The surface this nanobody covers is a mostly polar loop and the helical patches beside it, on an antitoxin Xre/MbcA/ParS-like toxin-binding domain-containing protein from a gammaproteobacterium. Every structure and binding outcome here is computed, and none is measured.

Target: MLHTNNALINNRQSALTEAERKQQTQLIMQLFAHWRLNYKQQAIVLGLSANTETSIYLYKCGKRYLPEYRDIQDRIKHLLTIHKYLRRAYSSNKELAYRWIVTPNTDFNLCSPFDVIDQEGHMGLVKIRHYLEANQFT

Starting nanobody: QVQLQESGGGLVQAGGSLRLSCVASGRNARILDAVWFRQAPGKERKFVAAINSRGTKSAESVKGRFTISRDNAKNTVHLQMNSLKPEDTAVYYCHSKLRNSKRPYWGKGTQVTVSS

Computed backbone of the complex, before any changes:
Amino acid sequence: MLHTNNALINNRQSALTEAERKQQTQLIMQLFAHWRLNYKQQAIVLGLSANTETSIYLYKCGKRYLPEYRDIQDRIKHLLTIHKYLRRAYSSNKELAYRWIVTPNTDFNLCSPFDVIDQEGHMGLVKIRHYLEANQFT
Amino acid sequence: QVQLQESGGGLVQAGGSLRLSCVASGRNARILDAVWFRQAPGKERKFVAAINSRGTKSAESVKGRFTISRDNAKNTVHLQMNSLKPEDTAVYYCHSKLRNSKRPYWGKGTQVTVSS
């Protein structure tokens, strides 16, 4: 009776604890600080709507955690995966890894990866992740 | 062996001009696209200008002063730098994707020093 079928267990185990939410929020805000995104850029990358500057400030200072709904959580997973791939690709040059998201890219028609995300939303973020994934072994 | 070689750097007074070249050499080393980066002393490597088959783009700090171009016959990419300023002082690096390689190559860099 204490354990249910896999569907209920998976549903419960996928929920974030308060400590995990705190860590996730801290990691993402640190990533944005490394990428040197302004508040509007952070909102765009996270898919946040109007009036987000106060929320982003509260995330940054640790007084509020990132929302748990699916869209933001999926974006967070993509962002952390993108960070992992960039650190591998630019392991000897952290600044190139950190500025990649805003650097014009010849494979994106001279747009930056951020411009792709701004133009294409969540699917732009997926495109960026897949681009880096395809280049991991070349 | 494939290599990128930058040239054309040097010492120039403010207001002057320099033309940098990036030449690819080696088997099947045709330049497909290129990006110029620069690194000032004690600072991070930063984007300057890029060229691909559709066009060019320059960093805002050099827009109107620097022009990137490509000479396919000579397998060379150029960076024409006009109206140079002391803050343009840096090592300039060519970063280029070549035919038959999906990953880009780095050149060794060329020093540009702009005196006031």
């Amino acid at each position: 009776m204490l354990h249910t079928n896999n569907a209920l267990i998976n549903n419960r185990q996928s929920a974030l604890t308060e400590a995990e939410r705190k860590q996730q929020t801290q990691l993402i805000m640190q990533l944005f600080a490394h990428w040197r995104l302004n508040y509007k850029q952070q909102a765009i990358v996270l898919g946040l709507s109007a009036n987000t500057e106060t929320s982003i400030y509260l995330y940054k200072c640790g007084k509020r955690y990132l929302p748990e709904y699916r869209d933001i959580q999926d974006r967070i997973k993509h962002l952390l995966t993108i960070h992992k791939y960039l650190r591998r690709a630019y392991s000897s040059n952290k600044e190139l890894a950190y500025r990649w998201i805003v650097t014009p890219n010849t494979d994106f028609n001279l747009c930056s990866p951020f411009d792709v995300i701004d133009q294409e939303g969540h699917m732009g973020l997926v495109k960026i992740r897949h681009y880096l994934e395809a280049n991991q072994f070349t | 062996q494939v290599q990128l070689q930058e040239s054309g750097g040097g010492l120039v007074q403010a207001g002057g001009s320099l033309r940098l070249s990036c030449v690819a050499s080696g088997r099947n080393a045709r330049i497909l696209d290129a990006v110029w980066f620069r690194q000032a002393p004690g600072k991070e490597r930063k984007f300057v200008a890029a060229i691909n088959s559709r066009g060019t783009k320059s960093a805002e700090s050099v827009k109107g002063r620097f022009t990137i171009s490509r000479d396919n016959a000579k397998n060379t990419v150029h960076l024409q730098m006009n109206s140079l300023k002391p803050e343009d002082t840096a090592v300039y690096y060519c970063h280029s994707k070549l035919r038959n390689s999906k990953r880009p190559y780095w050149g060794k860099g060329t020093q540009v020093t702009v005196s006031s």

Numbering runs sequentially along each chain, without an antibody scheme. At the start, the binder's CDRs meet target P104, T106, D107 and L110, while its framework rests against target E95, L96, T103 and P104. Each candidate makes one mutation in the binder and is compared with the best design so far.

## Candidate 1

What does K57I do in CDR2?

Prediction: The modelled interaction gets weaker. Isoleucine lies against target P104 and L110, just as lysine does, so the contacts leave the loss unexplained. Lysine stays.

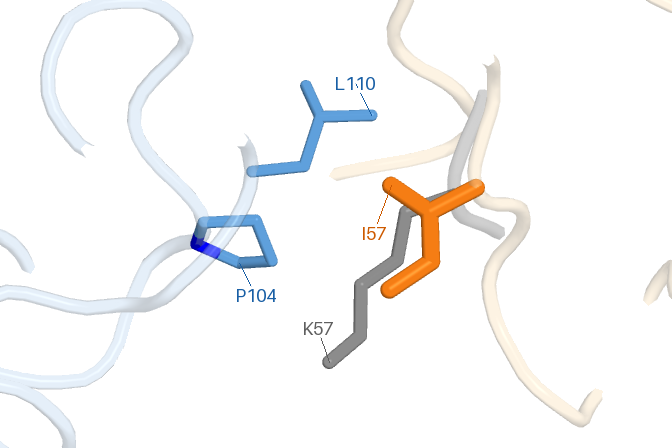
K57I beside target P104 and L110, with the old side chain gray, the new one orange and target residues blue. Only one of the repeated predictions is pictured each time, with dashes for its possible hydrogen bonds; the text counts only contacts that most of the models share.

## Candidate 2

How does I51L, also in CDR2, fare?

Prediction: The calculation shows no clear preference. Either isomer only grazes target T106, which may be why shape matters little here. Binder F37 loses contact with target L96 at no evident cost. Isoleucine is kept.

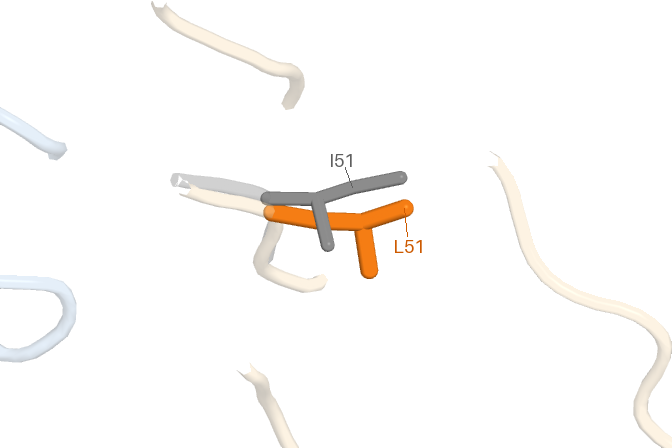
I51L, with no target residue near enough to draw.

## Candidate 3

What follows from D33L in CDR1?

Prediction: The effect is strongly negative. Aspartate sits against target T106 and hydrogen-bonds to it, despite the like charge of target D107 nearby. With leucine, no reliable bound arrangement emerges. The hydrogen bond may be worth more than relief from that repulsion, and aspartate remains.

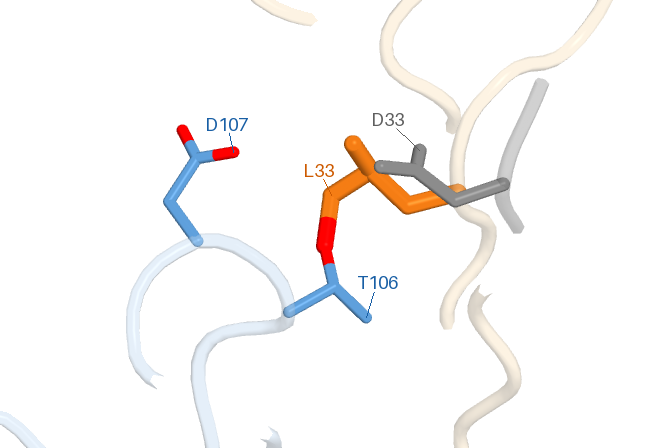
D33L with target T106 and D107.

## Candidate 4

How does the complex respond to N52M in CDR2?

Prediction: This candidate is predicted to bind more tightly and becomes the best design so far. Methionine gives up asparagine's hydrogen bond to the backbone of target T106 but still lies against T106 and L110, whose nonpolar surfaces plausibly suit its flexible, greasy chain.

The binder also shifts. Its F37 moves from target L96 to P104, its F47 leaves target T103 and gains L110, and its E44 trades contact with target E95 for a salt bridge to R99. The gain may owe something to this reseating.

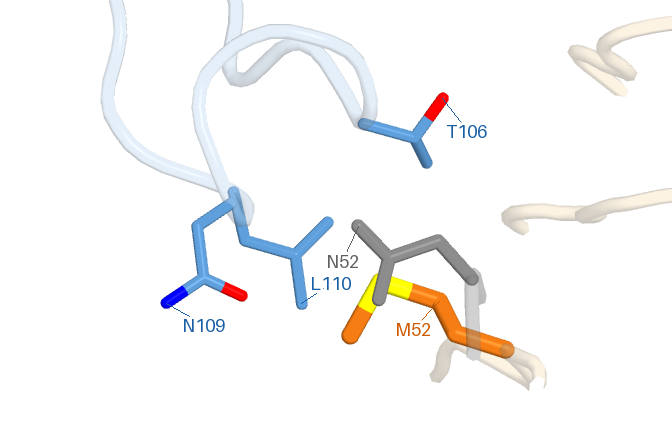
N52M with target T106, N109 and L110.

## Candidate 5

What happens with K57Q in CDR2?

Prediction: The modelled interaction gets much weaker. Glutamine touches target L110 as lysine does, so the contacts again offer no explanation. Both replacements remove a positive charge, hinting that charge matters here. Lysine is retained.

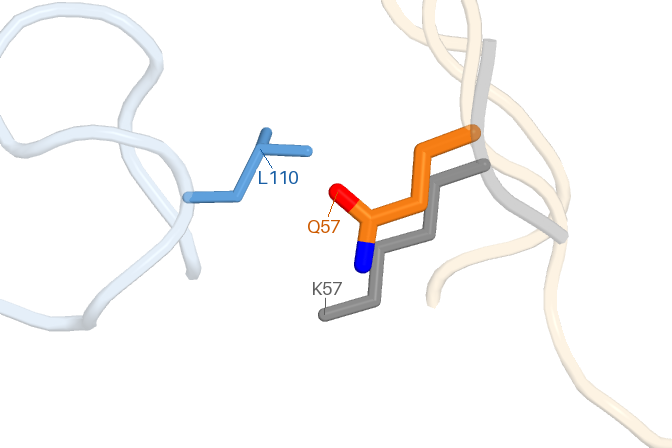
K57Q beside target L110.

## Candidate 6

What is the effect of H95G at the base of CDR3?

Prediction: It is heavily disfavored by the calculation. Histidine only brushes target P104, yet with glycine the binder cannot be placed with confidence. Removing the side chain may loosen CDR3 or leave a cavity. Histidine stays.

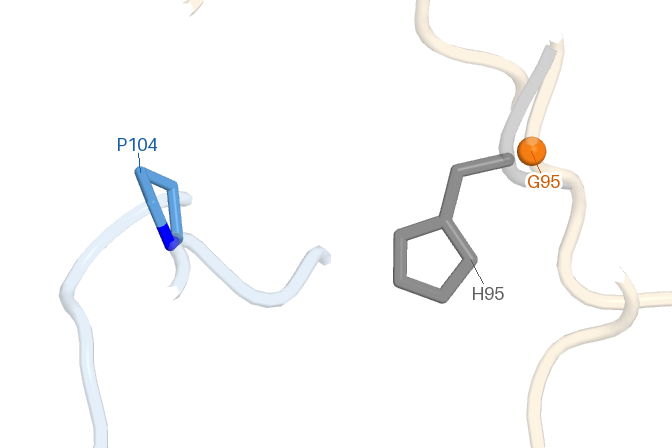
H95G laid onto the earlier design's pose, with target P104.

## Candidate 7

How does K102S in CDR3 compare?

Prediction: It performs about equally in silico. Lysine rests on target N135 and T138, while serine meets Q136 instead. These contacts near the target's C-terminus seem interchangeable, and the mutation is not adopted.

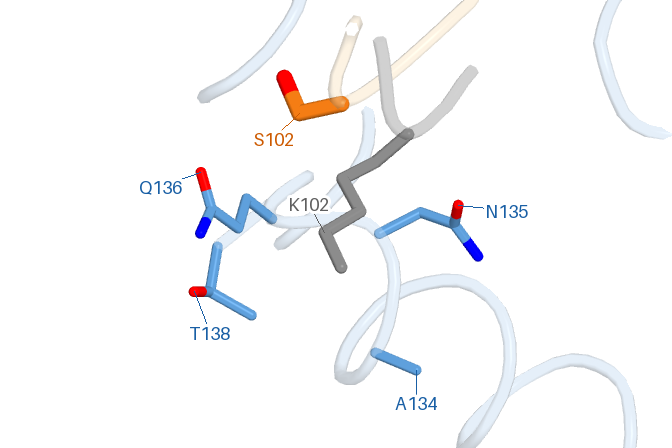
K102S with target A134, N135, Q136 and T138.

## Candidate 8

What comes of P104W in the binder's CDR3?

Prediction: The candidate underperforms by a wide margin in silico. Proline lightly touches target N105, T106, D107 and Y131, whereas tryptophan yields no dependable model of the complex. Its large rings may not fit this largely polar spot. Proline stays.

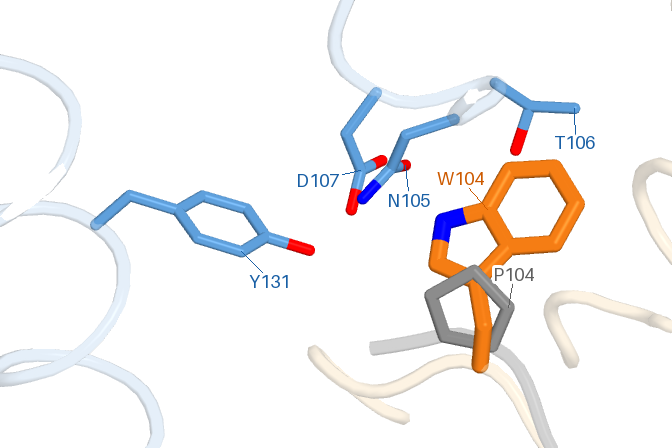
Binder P104W laid onto the earlier design's pose, with target N105, T106, D107 and Y131.

## Candidate 9

What does K97Q change in CDR3?

Prediction: The nanobody is predicted to bind far more weakly. Lysine forms a salt bridge with target D107. Neutral glutamine cannot, and the binder settles in a different position, where the new residue just reaches target R64. In this design, the charge pair may help hold the binder in place. Lysine remains.

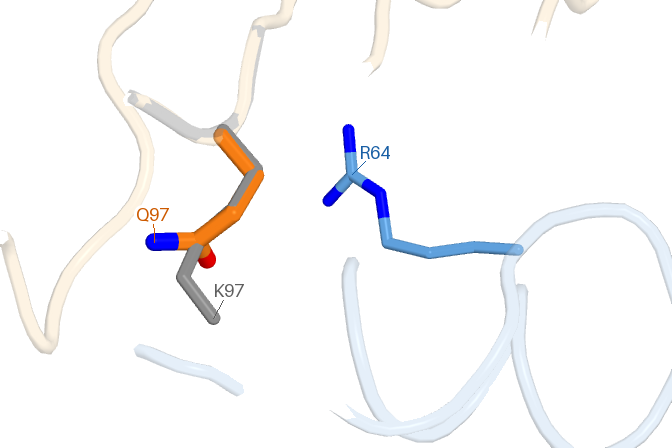
K97Q with target R64, the old binder laid onto the new pose.

## Candidate 10

How does L32R in CDR1 turn out?

Prediction: The effect is positive, making this the best design so far. Leucine has no consistent target contact, but the long, positive arginine forms a salt bridge with target D107. Binder K97 also gains hydrogen bonds to target N105 and T106 and fits against D107. Both the added charge pair and the closer-knit polar network may contribute.

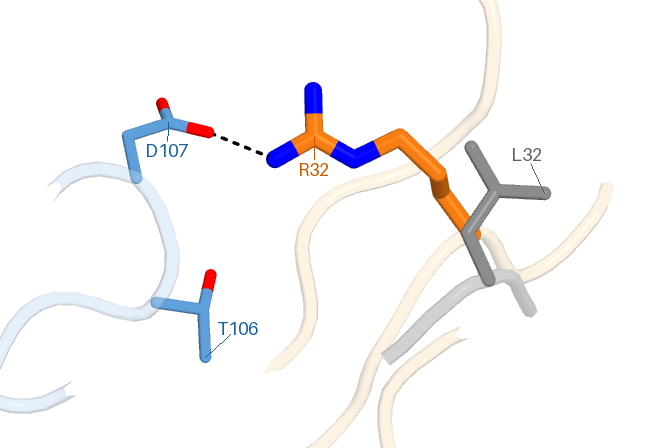
L32R with target T106 and D107.

## Candidate 11

What does K97S do in CDR3?

Prediction: The modelled interaction is essentially unchanged. Lysine bonds to target N105, T106 and Y131 and pairs with D107, while serine keeps only the T106 hydrogen bond. Binder R32, absent when K97Q was tried, may now cover D107. However, both the substitution and the background differ, so this is uncertain. Lysine is carried forward.

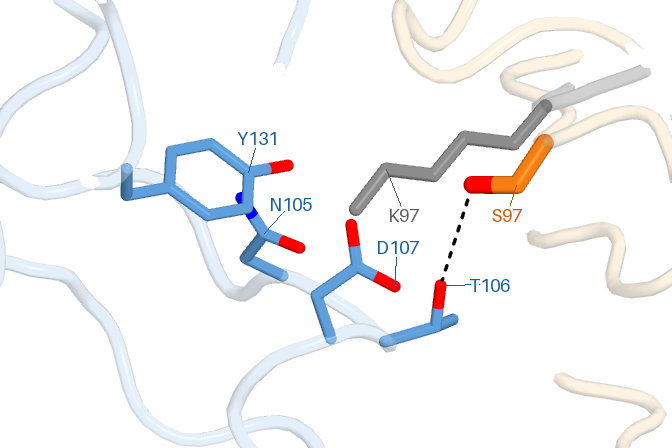
K97S with target N105, T106, D107 and Y131.

## Candidate 12

What is the result of V35P at the end of CDR1?

Prediction: It is disfavored by the calculation. Proline sits more fully against target T106 than valine, which only skims it, but binder K97 loses its hydrogen bond to that threonine. Proline's rigid ring and missing backbone NH may distort the binder's strand. Valine stays.

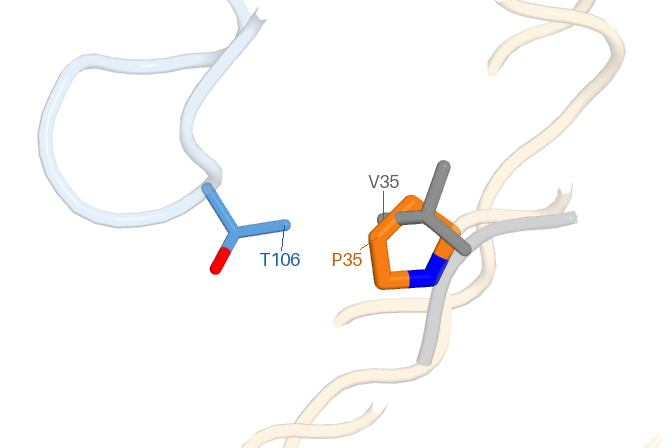
V35P beside target T106.

## Candidate 13

And V35W, at the same position?

Prediction: The effect is sharply negative. Valine's light contact with target T106 gives way to a complex with no trustworthy placement. Tryptophan probably crowds the target loop. Together with V35P, this suggests a need for a compact residue that suits a strand, and valine is kept.

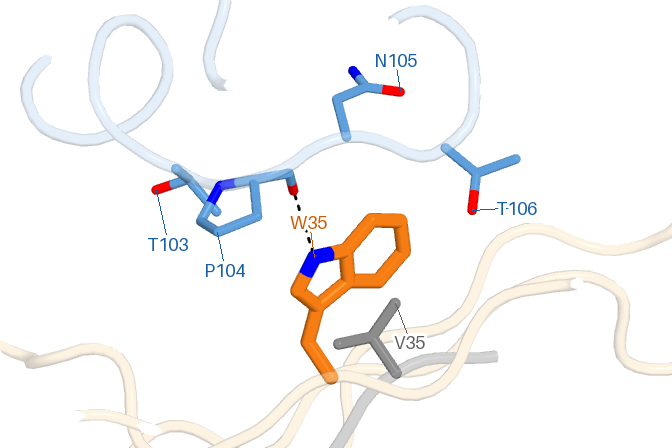
V35W with target T103, P104, N105 and T106.

## Candidate 14

How does P104E in the binder's CDR3 perform?

Prediction: It outperforms in silico and becomes the best design so far. Proline now rests on target F137, whereas glutamate hydrogen-bonds to target Y90, W100 and Y131. Tyrosine hydroxyls and a tryptophan NH are natural donors for a carboxylate. These bonds appear to outweigh the loss of binder R103's hydrogen bond to the backbone of target A89.

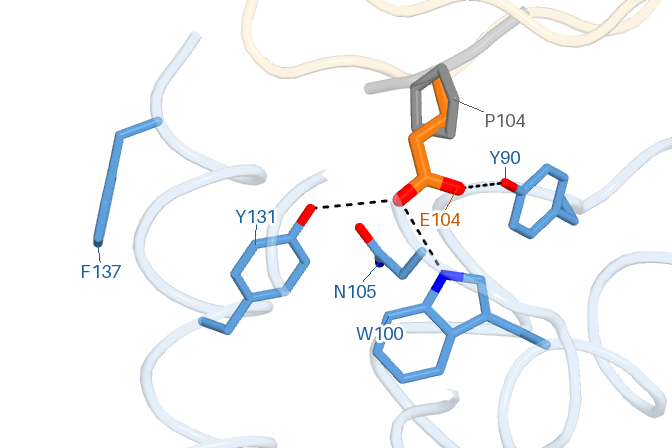
Binder P104E with target Y90, W100, N105, Y131 and F137.

## Candidate 15

What happens when E104A follows in CDR3?

Prediction: The modelled interaction gets weaker. Alanine loses the hydrogen bonds to target Y90, W100 and Y131 and only grazes Y90. This suggests that glutamate's benefit comes from its carboxylate and not merely from removing proline. Glutamate stays.

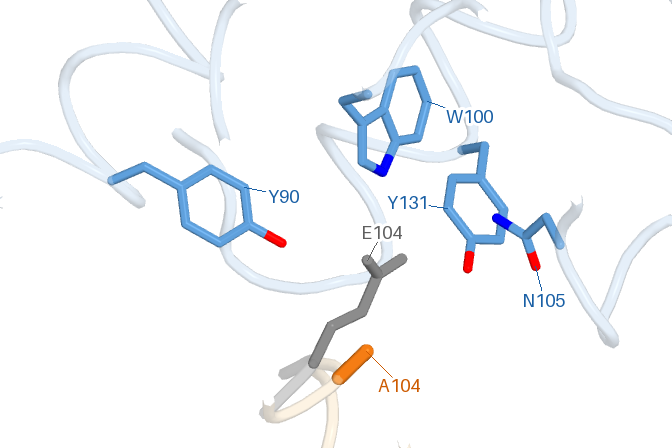
Binder E104A with target Y90, W100, N105 and Y131.

## The resulting design

The overall best carries L32R, N52M and P104E. It is predicted to bind far more tightly than the starting nanobody, with a confidently modelled interface.

Final sequence: QVQLQESGGGLVQAGGSLRLSCVASGRNARIRDAVWFRQAPGKERKFVAAIMSRGTKSAESVKGRFTISRDNAKNTVHLQMNSLKPEDTAVYYCHSKLRNSKREYWGKGTQVTVSS

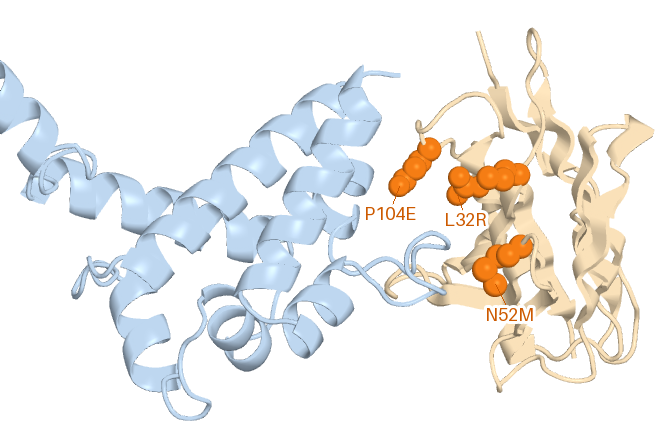
The final complex, with the target pale blue, the binder pale orange and side chains that differ from the start as orange spheres.

## What this target wants

The predictions favor chemistry matched to each part of the target loop. Target D107 suits a positive partner, supplied by binder R32 and K97, though serine is tolerated at binder position 97 with R32 present. Target T106 suits a hydrogen-bond acceptor such as binder D33, while T106 and L110 together suit the nonpolar chain of binder M52. Beside the loop, target Y90, W100 and Y131 favor the carboxylate of binder E104.

The binder's framework completes the modelled interface, although these positions are untested. Its aromatic F37 covers target T103 and P104, its F47 covers target L110, its W106 covers target L96, and its E44 pairs with target R36 and R99.

In the binder, the predictions also favor keeping K57, H95 and V35, even though their contacts look modest. They argue against leucine at 33, proline at 35, tryptophan at 35 or 104, isoleucine or glutamine at 57, glycine at 95, alanine in place of E104, and glutamine at 97, at least without R32.